# Side-chain swaps in an antibody Fv against SWC7

The target is SWR1-complex protein 7 (SWC7) from Kluyveromyces lactis.

Target sequence: MSTQNDSIALLLLQITLYHQQELAHADSSLSLDELLVEPIVDNTVVEKFTSHSMVQIYAPELAPLNIRSIKGLISDLFTNTNIQEPKNLITLANHYYSERLNYLQEEKIPELIQQMKDEYRKLAE

Starting Fv, numbered sequentially along each chain: VH: EVQLVESGGGLVQPGGSLRLSCAASGFTFSSYNMNWVRQAPGKGLEWVSYISSDSDWIYYADSVKGRFTISRDNAKNSLSLQMNSLRDEDTAVYYCARESTSVTGWLHEYYGMDVWGQGTTVTVSS VL: DIQMTQSPSSVSASVGDRVTITCRASQGIRSWLAWYQQKPGKAPKFLIYKASSLQSGVPSRFSGSGSGTDFTLTISSLQPEDFATYYCQQAYRYPYTFGGGTKVEIK

Computed backbone of the complex, before any changes:
């Protein structure tokens, strides 16, 4: 799985999660606990996600997506993410955060360390 | 240092208009939600309006809805309050205030207003 | 809207006394309650957030407690610089609302 896909999934989950908090903060009839399981997705979520620099730079194919497609992406995260905990926006976000950390620790940081060693060796001679 | 400085207060007749400004410095203004809070002479504090860091969420007290408009310009580090159709009961010191929040386990926690300006006085009188 | 009822409206106390101020919300606000100190002619100063957490630089003689609907600010040993009006504020839902204030007068 591409590390960019994990970061993009986490971004979408963060934007969606914050939106649910603001909805519940403004409207006493909305329960945050229920929204974490069945989030309300409107154009604000879509615009924040599709205009975000991470999407524009690393996933430009997602920038023209409409609200139906973004709802589909969120539904796919709920359906396709295999975790042991009950699924909600928080447990899904924890999953993708952990996947990103694992990539950084096991692949990216060792690669950068090797590049630094190579550059340091060149400067010493 | 973190600082908020209000300006634009003054004397205005009922039905008039006034625009308040708040200049922010010493922190990343675009990362913070902002509020206006007012205090009538000899009275307590009254929340007036809120705007989120990206301007996506804007709320008003019922007493000012339809008459006041909050806005921000993150490039200029400024918060504004356009006040129209002013009434005697709008007479107050107006403070701009920075909201304090934190994130715990992906959830935002709303703490209150940790930085306040010294206020600007609005007097609505014939 | 969530109404915040603050009591007493004023208290007169001597240096060294323990002062207790209460704040009651008209509905549950969990722990989303802030306390402010305001001296005459000055802007409010942020004292306590999340009902019981002290803001940086606030003396340890200030403490907050409570959750749900009933909250308390305590000054364990009143000092001359604590002469001020104190406000509670709920940060649970818009519109944000303040208590009516408690004026603390030294002796």

All structures and effects on binding described here are computed predictions, not measurements.

## Heavy-chain D56N

Heavy-chain D56N is predicted to weaken binding greatly. In the starting design, this CDR-H2 aspartate rests against target T44 and K48 and forms a salt bridge with the lysine. Asparagine has a similar shape but no charge, so losing that pairing may matter in this particular setting. The mutant cannot be placed reliably on the target, however, which leaves the explanation uncertain. The starting design remains the reference.

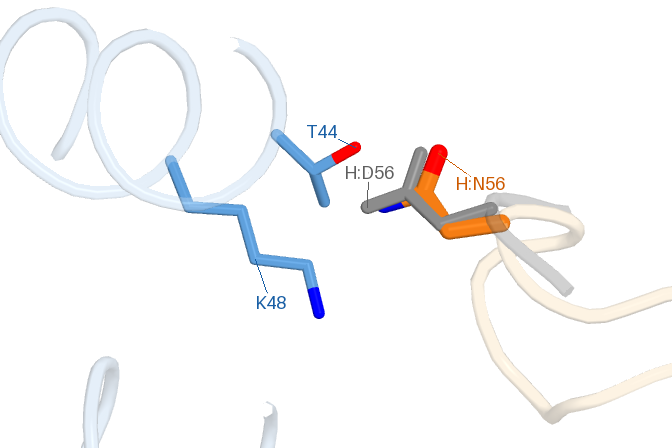
Heavy-chain D56N beside target T44 and K48, with the old side chain in gray, the new one in orange and target residues in blue. These views use one predicted model apiece and draw its polar contacts as dashes; some don't hold up in repeat predictions, and the text doesn't count them.

## Heavy-chain W106V + H108M

The CDR-H3 pair W106V + H108M is predicted to destabilize the complex and is dropped. Heavy-chain W106 lies against target L10, Q14, A93 and Y97 and hydrogen-bonds to N94. Valine touches target I90, A93, N94 and Y97, but loses the hydrogen bond and the reach to L10 and Q14.

Heavy-chain M108 keeps the histidine's contact with target Y18 and its backbone hydrogen bond to Q21. The missing indole is therefore the likelier cause, although the swaps are not separated and other contacts also shift.

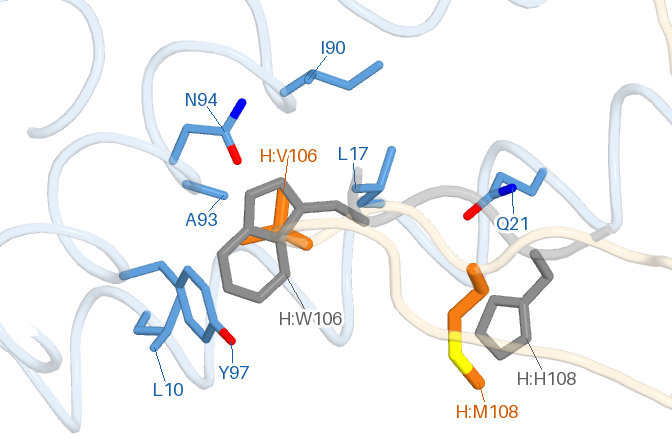
Heavy-chain W106V + H108M with target L10, L17, Q21, I90, A93, N94 and Y97.

## Heavy-chain W57Y + light-chain K50A

Heavy-chain W57Y + light-chain K50A is predicted to strengthen binding, and this mutant becomes the reference. In CDR-H2, the tryptophan contacts target H19, E22 and L23. Tyrosine gives up L23, adds Y18 and T44, and hydrogen-bonds to H19. A smaller ring bearing a hydroxyl plausibly suits this partly polar helical surface.

Light-chain position 50, in CDR-L2, has no lasting contact with either side chain, while light-chain W32 now meets target H25. The contacts point toward W57Y without isolating it.

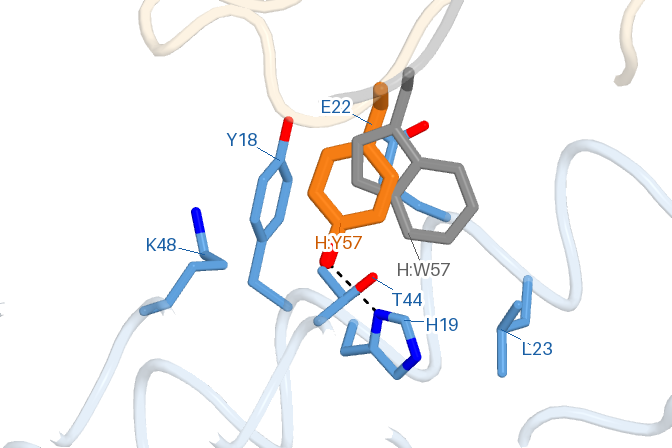
Heavy-chain W57Y among target Y18, H19, E22, L23, T44 and K48.

## Heavy-chain D56Y + Y110Q

With heavy-chain D56Y + Y110Q, predicted binding is essentially unchanged, and the reference stands. Heavy-chain Y56 replaces the salt bridge with packing against target T44, E47 and K48. In CDR-H3, Y110 hydrogen-bonds to target E22 and lies against H25, whereas glutamine only grazes them.

Light-chain Y92 also loses its backbone hydrogen bond to target H25, and light-chain R93 gains one to the backbone of target D27. Gains and losses may cancel, or neither swap may matter much.

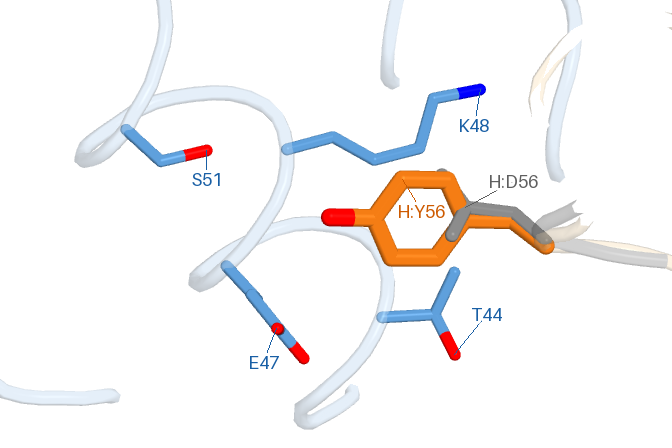
Heavy-chain D56Y with target T44, E47, K48 and S51.

## Light-chain A50K + Y94W

Light-chain A50K + Y94W is predicted to impair binding slightly, so it is not kept. Y94 in CDR-L3 hydrogen-bonds to target E22, and its backbone pairs with that of target H25. Tryptophan still covers H25 and A26 but makes neither bond, and light-chain W32 slips away from H25. Since the restored light-chain K50 has no stable partner on the target, the lost polar contacts are the more plausible cause.

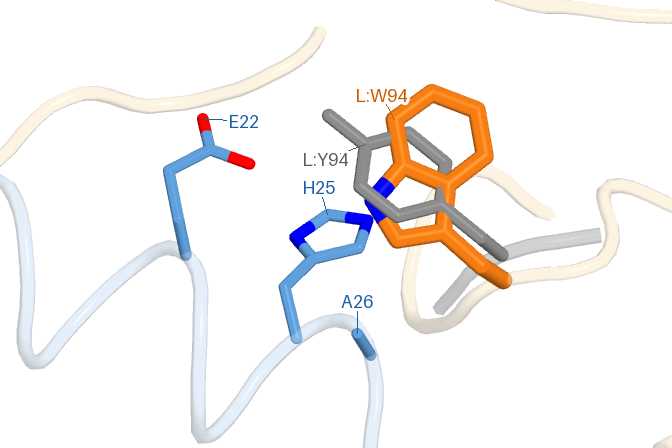
Light-chain Y94W near target E22, H25 and A26.

## Heavy-chain Y110W + light-chain A50K

Combining heavy-chain Y110W with light-chain A50K is predicted to stabilize the complex, and both swaps enter the reference. The tryptophan forgoes the tyrosine's hydrogen bond to target E22 but spreads across Q21, E22 and H25. Broader coverage of the helix appears to outweigh that loss, along with the loss of a hydrogen bond from light-chain R93 to the backbone of target A24.

Light-chain K50 again makes no persistent contact. With it restored, the reference differs from the start only by heavy-chain W57Y + Y110W.

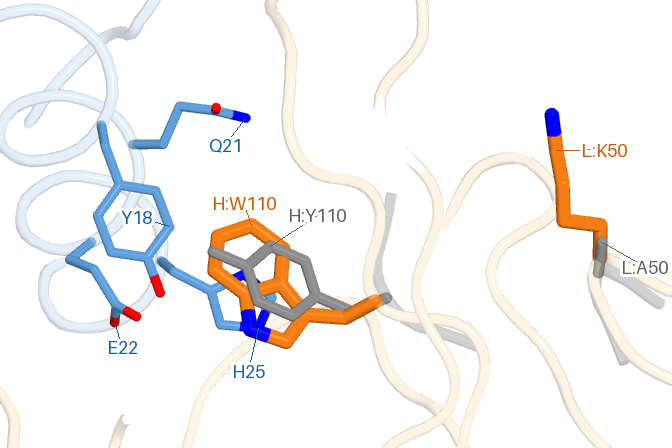
Heavy-chain Y110W + light-chain A50K, shown with target Y18, Q21, E22 and H25.

## Heavy-chain N33W + Y57H

Heavy-chain N33W + Y57H is predicted to impair binding severely and is discarded. In the reference, N33 of CDR-H1 only brushes target Y18, while heavy-chain Y57 engages Y18, H19, E22 and T44. Tryptophan might crowd this region, and histidine might cover it less well. The mutant has no dependable modelled arrangement, so contacts cannot decide between these ideas.

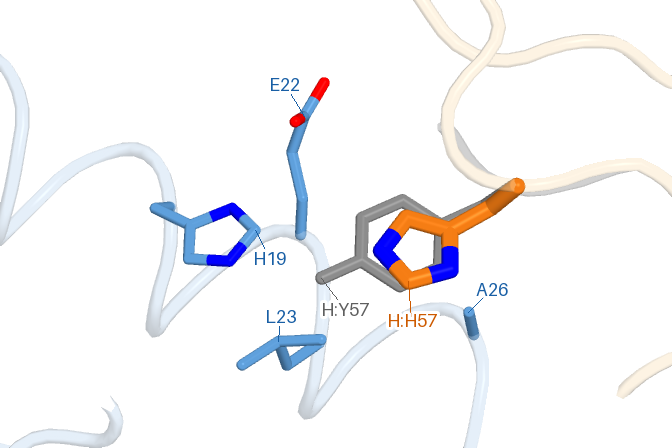
Heavy-chain Y57H with target H19, E22, L23 and A26, the old binder superimposed on the new pose.

## Heavy-chain S55K + S102K + light-chain Y92N

Heavy-chain S55K + S102K with light-chain Y92N is predicted to leave binding about the same, and none of the swaps is retained. Heavy-chain positions 55 in CDR-H2 and 102 in CDR-H3 do not consistently touch the target as serine or lysine. In CDR-L3, N92 preserves the hydrogen bond to target H25, as expected for a bond made by the backbone. Light-chain R93 regains its bond to target A24 without evident benefit.

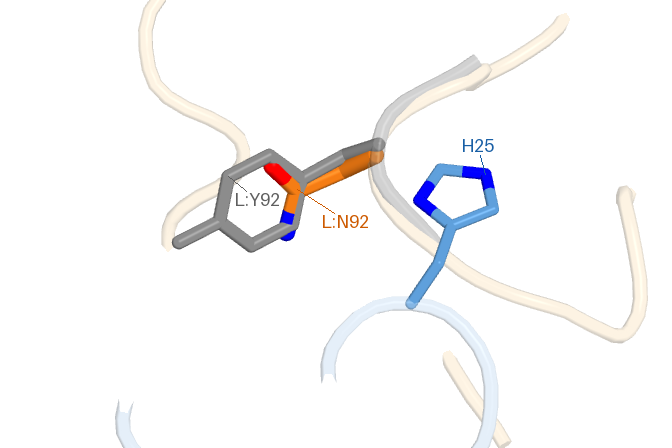
Light-chain Y92N beside target H25.

## Heavy-chain H108Q + light-chain Y92N

Predicted binding hardly moves with heavy-chain H108Q + light-chain Y92N, leaving the reference in place. Glutamine retains the packing against target Y18 and the backbone bond to Q21, and adds a hydrogen bond to Y18. Light-chain N92 still bonds to target H25. The added bond may merely repay the cost of taking polar groups out of water.

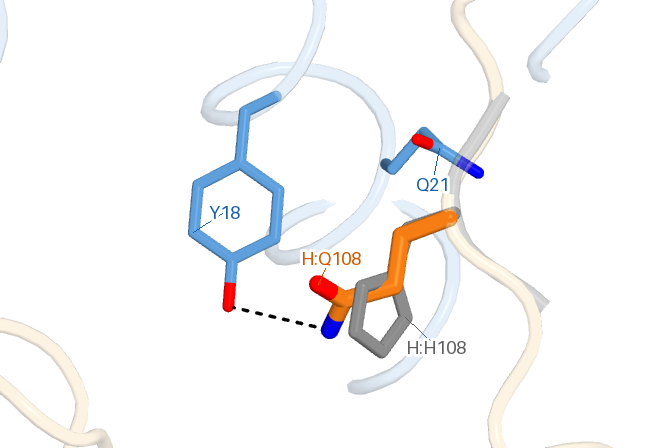
Heavy-chain H108Q with target Y18 and Q21.

## Heavy-chain S52N + H108Q + light-chain Y92N

The mutant carrying heavy-chain S52N + H108Q and light-chain Y92N is predicted to be neutral for binding and is set aside. S52 in CDR-H2 skims target Y18, and asparagine adds only a glancing contact with E22. Heavy-chain Q108 and light-chain N92 maintain the reference's contacts, this time without the hydrogen bond to Y18, which suggests that bond is marginal.

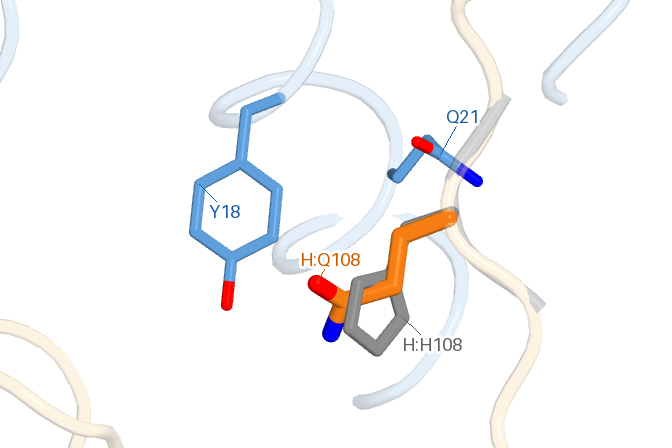
Target Y18 and Q21 around heavy-chain H108Q.

## Heavy-chain D56N + E99D + light-chain Y92N

Heavy-chain D56N + E99D with light-chain Y92N is predicted to improve binding slightly, and all three swaps pass into the reference. Heavy-chain N56 leaves target K48, giving up the salt bridge, and settles against T44. Position 99 in CDR-H3 has no regular target contact before or after, and light-chain N92 keeps its backbone bond to H25.

These contacts do not explain the gain. D56N alone is predicted to be very damaging in the starting design, so its effect apparently depends on the surrounding sequence.

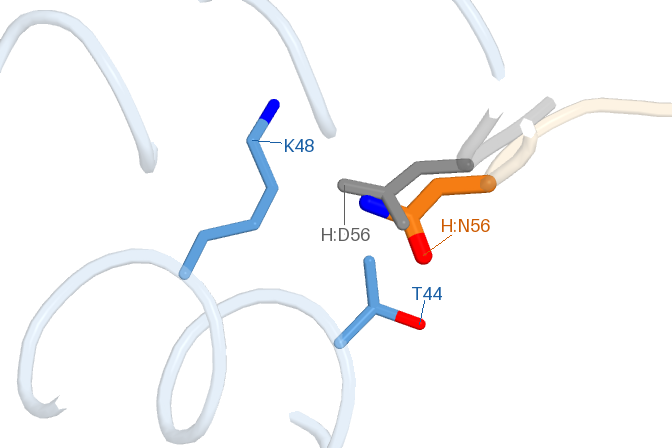
Heavy-chain D56N near target T44 and K48.

## Heavy-chain N56D + H108R + light-chain R30K

Heavy-chain N56D + H108R with light-chain R30K has little predicted effect on binding, and the reference is unchanged. Aspartate recovers the salt bridge to target K48, arginine makes the histidine's contacts with Y18 and Q21, and position 30 in CDR-L1 stays unengaged. Heavy-chain W110 shifts from target E22 toward Y18, while light-chain W32 loses H25. In this combination, the salt bridge brings no net advantage.

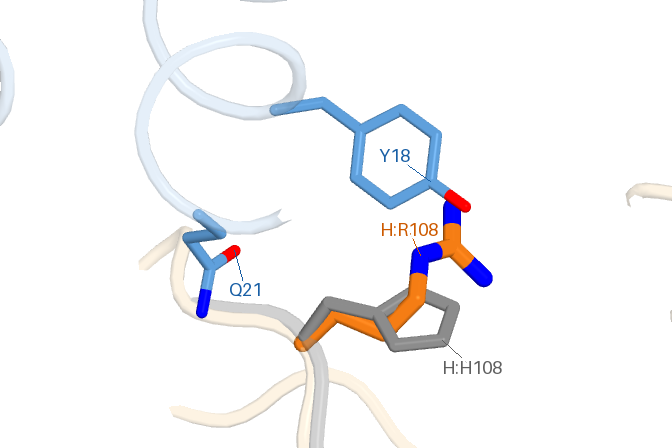
Heavy-chain H108R with target Y18 and Q21.

## Heavy-chain L107Q

The single swap L107Q in the heavy chain is predicted to destabilize the complex sharply and is rejected. This CDR-H3 leucine sits against target Q21 and I90, and glutamine touches the same residues. The likely problem is chemical: a polar amide occupies a site suited to hydrocarbon, with no hydrogen bond to the target in compensation.

Elsewhere, light-chain Y96 loses its hydrogen bond to target H25. New contacts, including a hydrogen bond from heavy-chain N33 to target Y18, do not rescue the mutant.

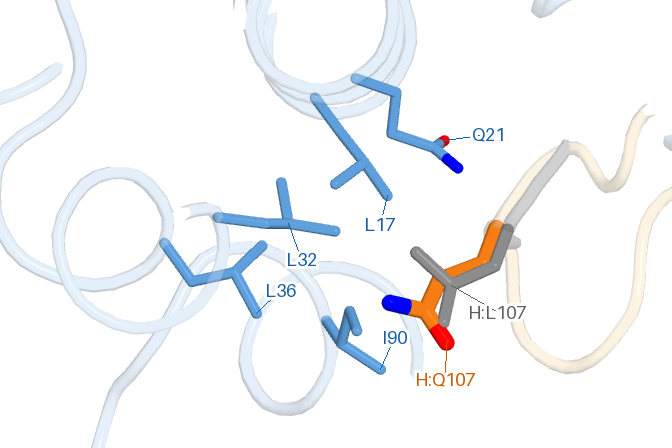
Heavy-chain L107Q among target L17, Q21, L32, L36 and I90.

## Heavy-chain Y57H + W106I + W110N

Heavy-chain Y57H + W106I + W110N is predicted to weaken binding drastically and is not carried forward. It shrinks the side chains that cover target H19, the patch around L10 and Y97, and the surface of Q21, E22 and H25, respectively. Lost aromatic packing is a reasonable inference, but the mutant's placement is too uncertain to interpret, and no single swap can be blamed.

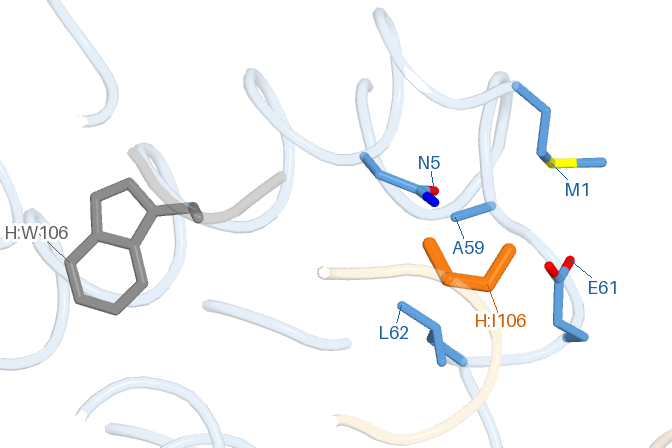
Heavy-chain W106I with target M1, N5, A59, E61 and L62, the old binder superimposed on the new pose.

## The resulting design and what SWC7 favors

The best design carries heavy-chain D56N + W57Y + E99D + Y110W and light-chain Y92N. It is predicted to bind far better than the start, with a confidently modelled interface.

Final sequence: VH: EVQLVESGGGLVQPGGSLRLSCAASGFTFSSYNMNWVRQAPGKGLEWVSYISSDSNYIYYADSVKGRFTISRDNAKNSLSLQMNSLRDEDTAVYYCARDSTSVTGWLHEWYGMDVWGQGTTVTVSS VL: DIQMTQSPSSVSASVGDRVTITCRASQGIRSWLAWYQQKPGKAPKFLIYKASSLQSGVPSRFSGSGSGTDFTLTISSLQPEDFATYYCQQANRYPYTFGGGTKVEIK

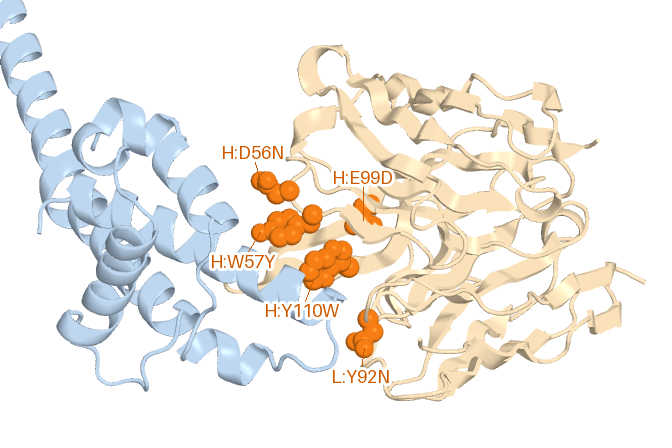
The whole final complex, with the target in pale blue, the binder in pale orange and side chains that differ from the start as orange spheres.

The predictions favor large, mostly nonpolar side chains in CDR-H3. The clearest case is heavy-chain L107 against target Q21 and I90. Combined swaps also support heavy-chain W106, spanning target L10 and Y97, and heavy-chain W110, covering Q21, E22 and H25. Tyrosine appears best where packing and hydrogen bonding go together, at heavy-chain 57 facing target H19 and light-chain 94 facing target E22.

Heavy-chain 108 and light-chain 92, which bond through their backbones, accept different side chains. Heavy-chain D54 retains a salt bridge to target K48, while the need for an acid at heavy-chain 56 depends on context. Extra lysines away from the contact surface show no benefit.

The predictions argue against a polar amide at heavy-chain 107 and, less directly, against small replacements for the aromatic residues at heavy-chain 57 and 106 or tryptophan at heavy-chain 33 and light-chain 94.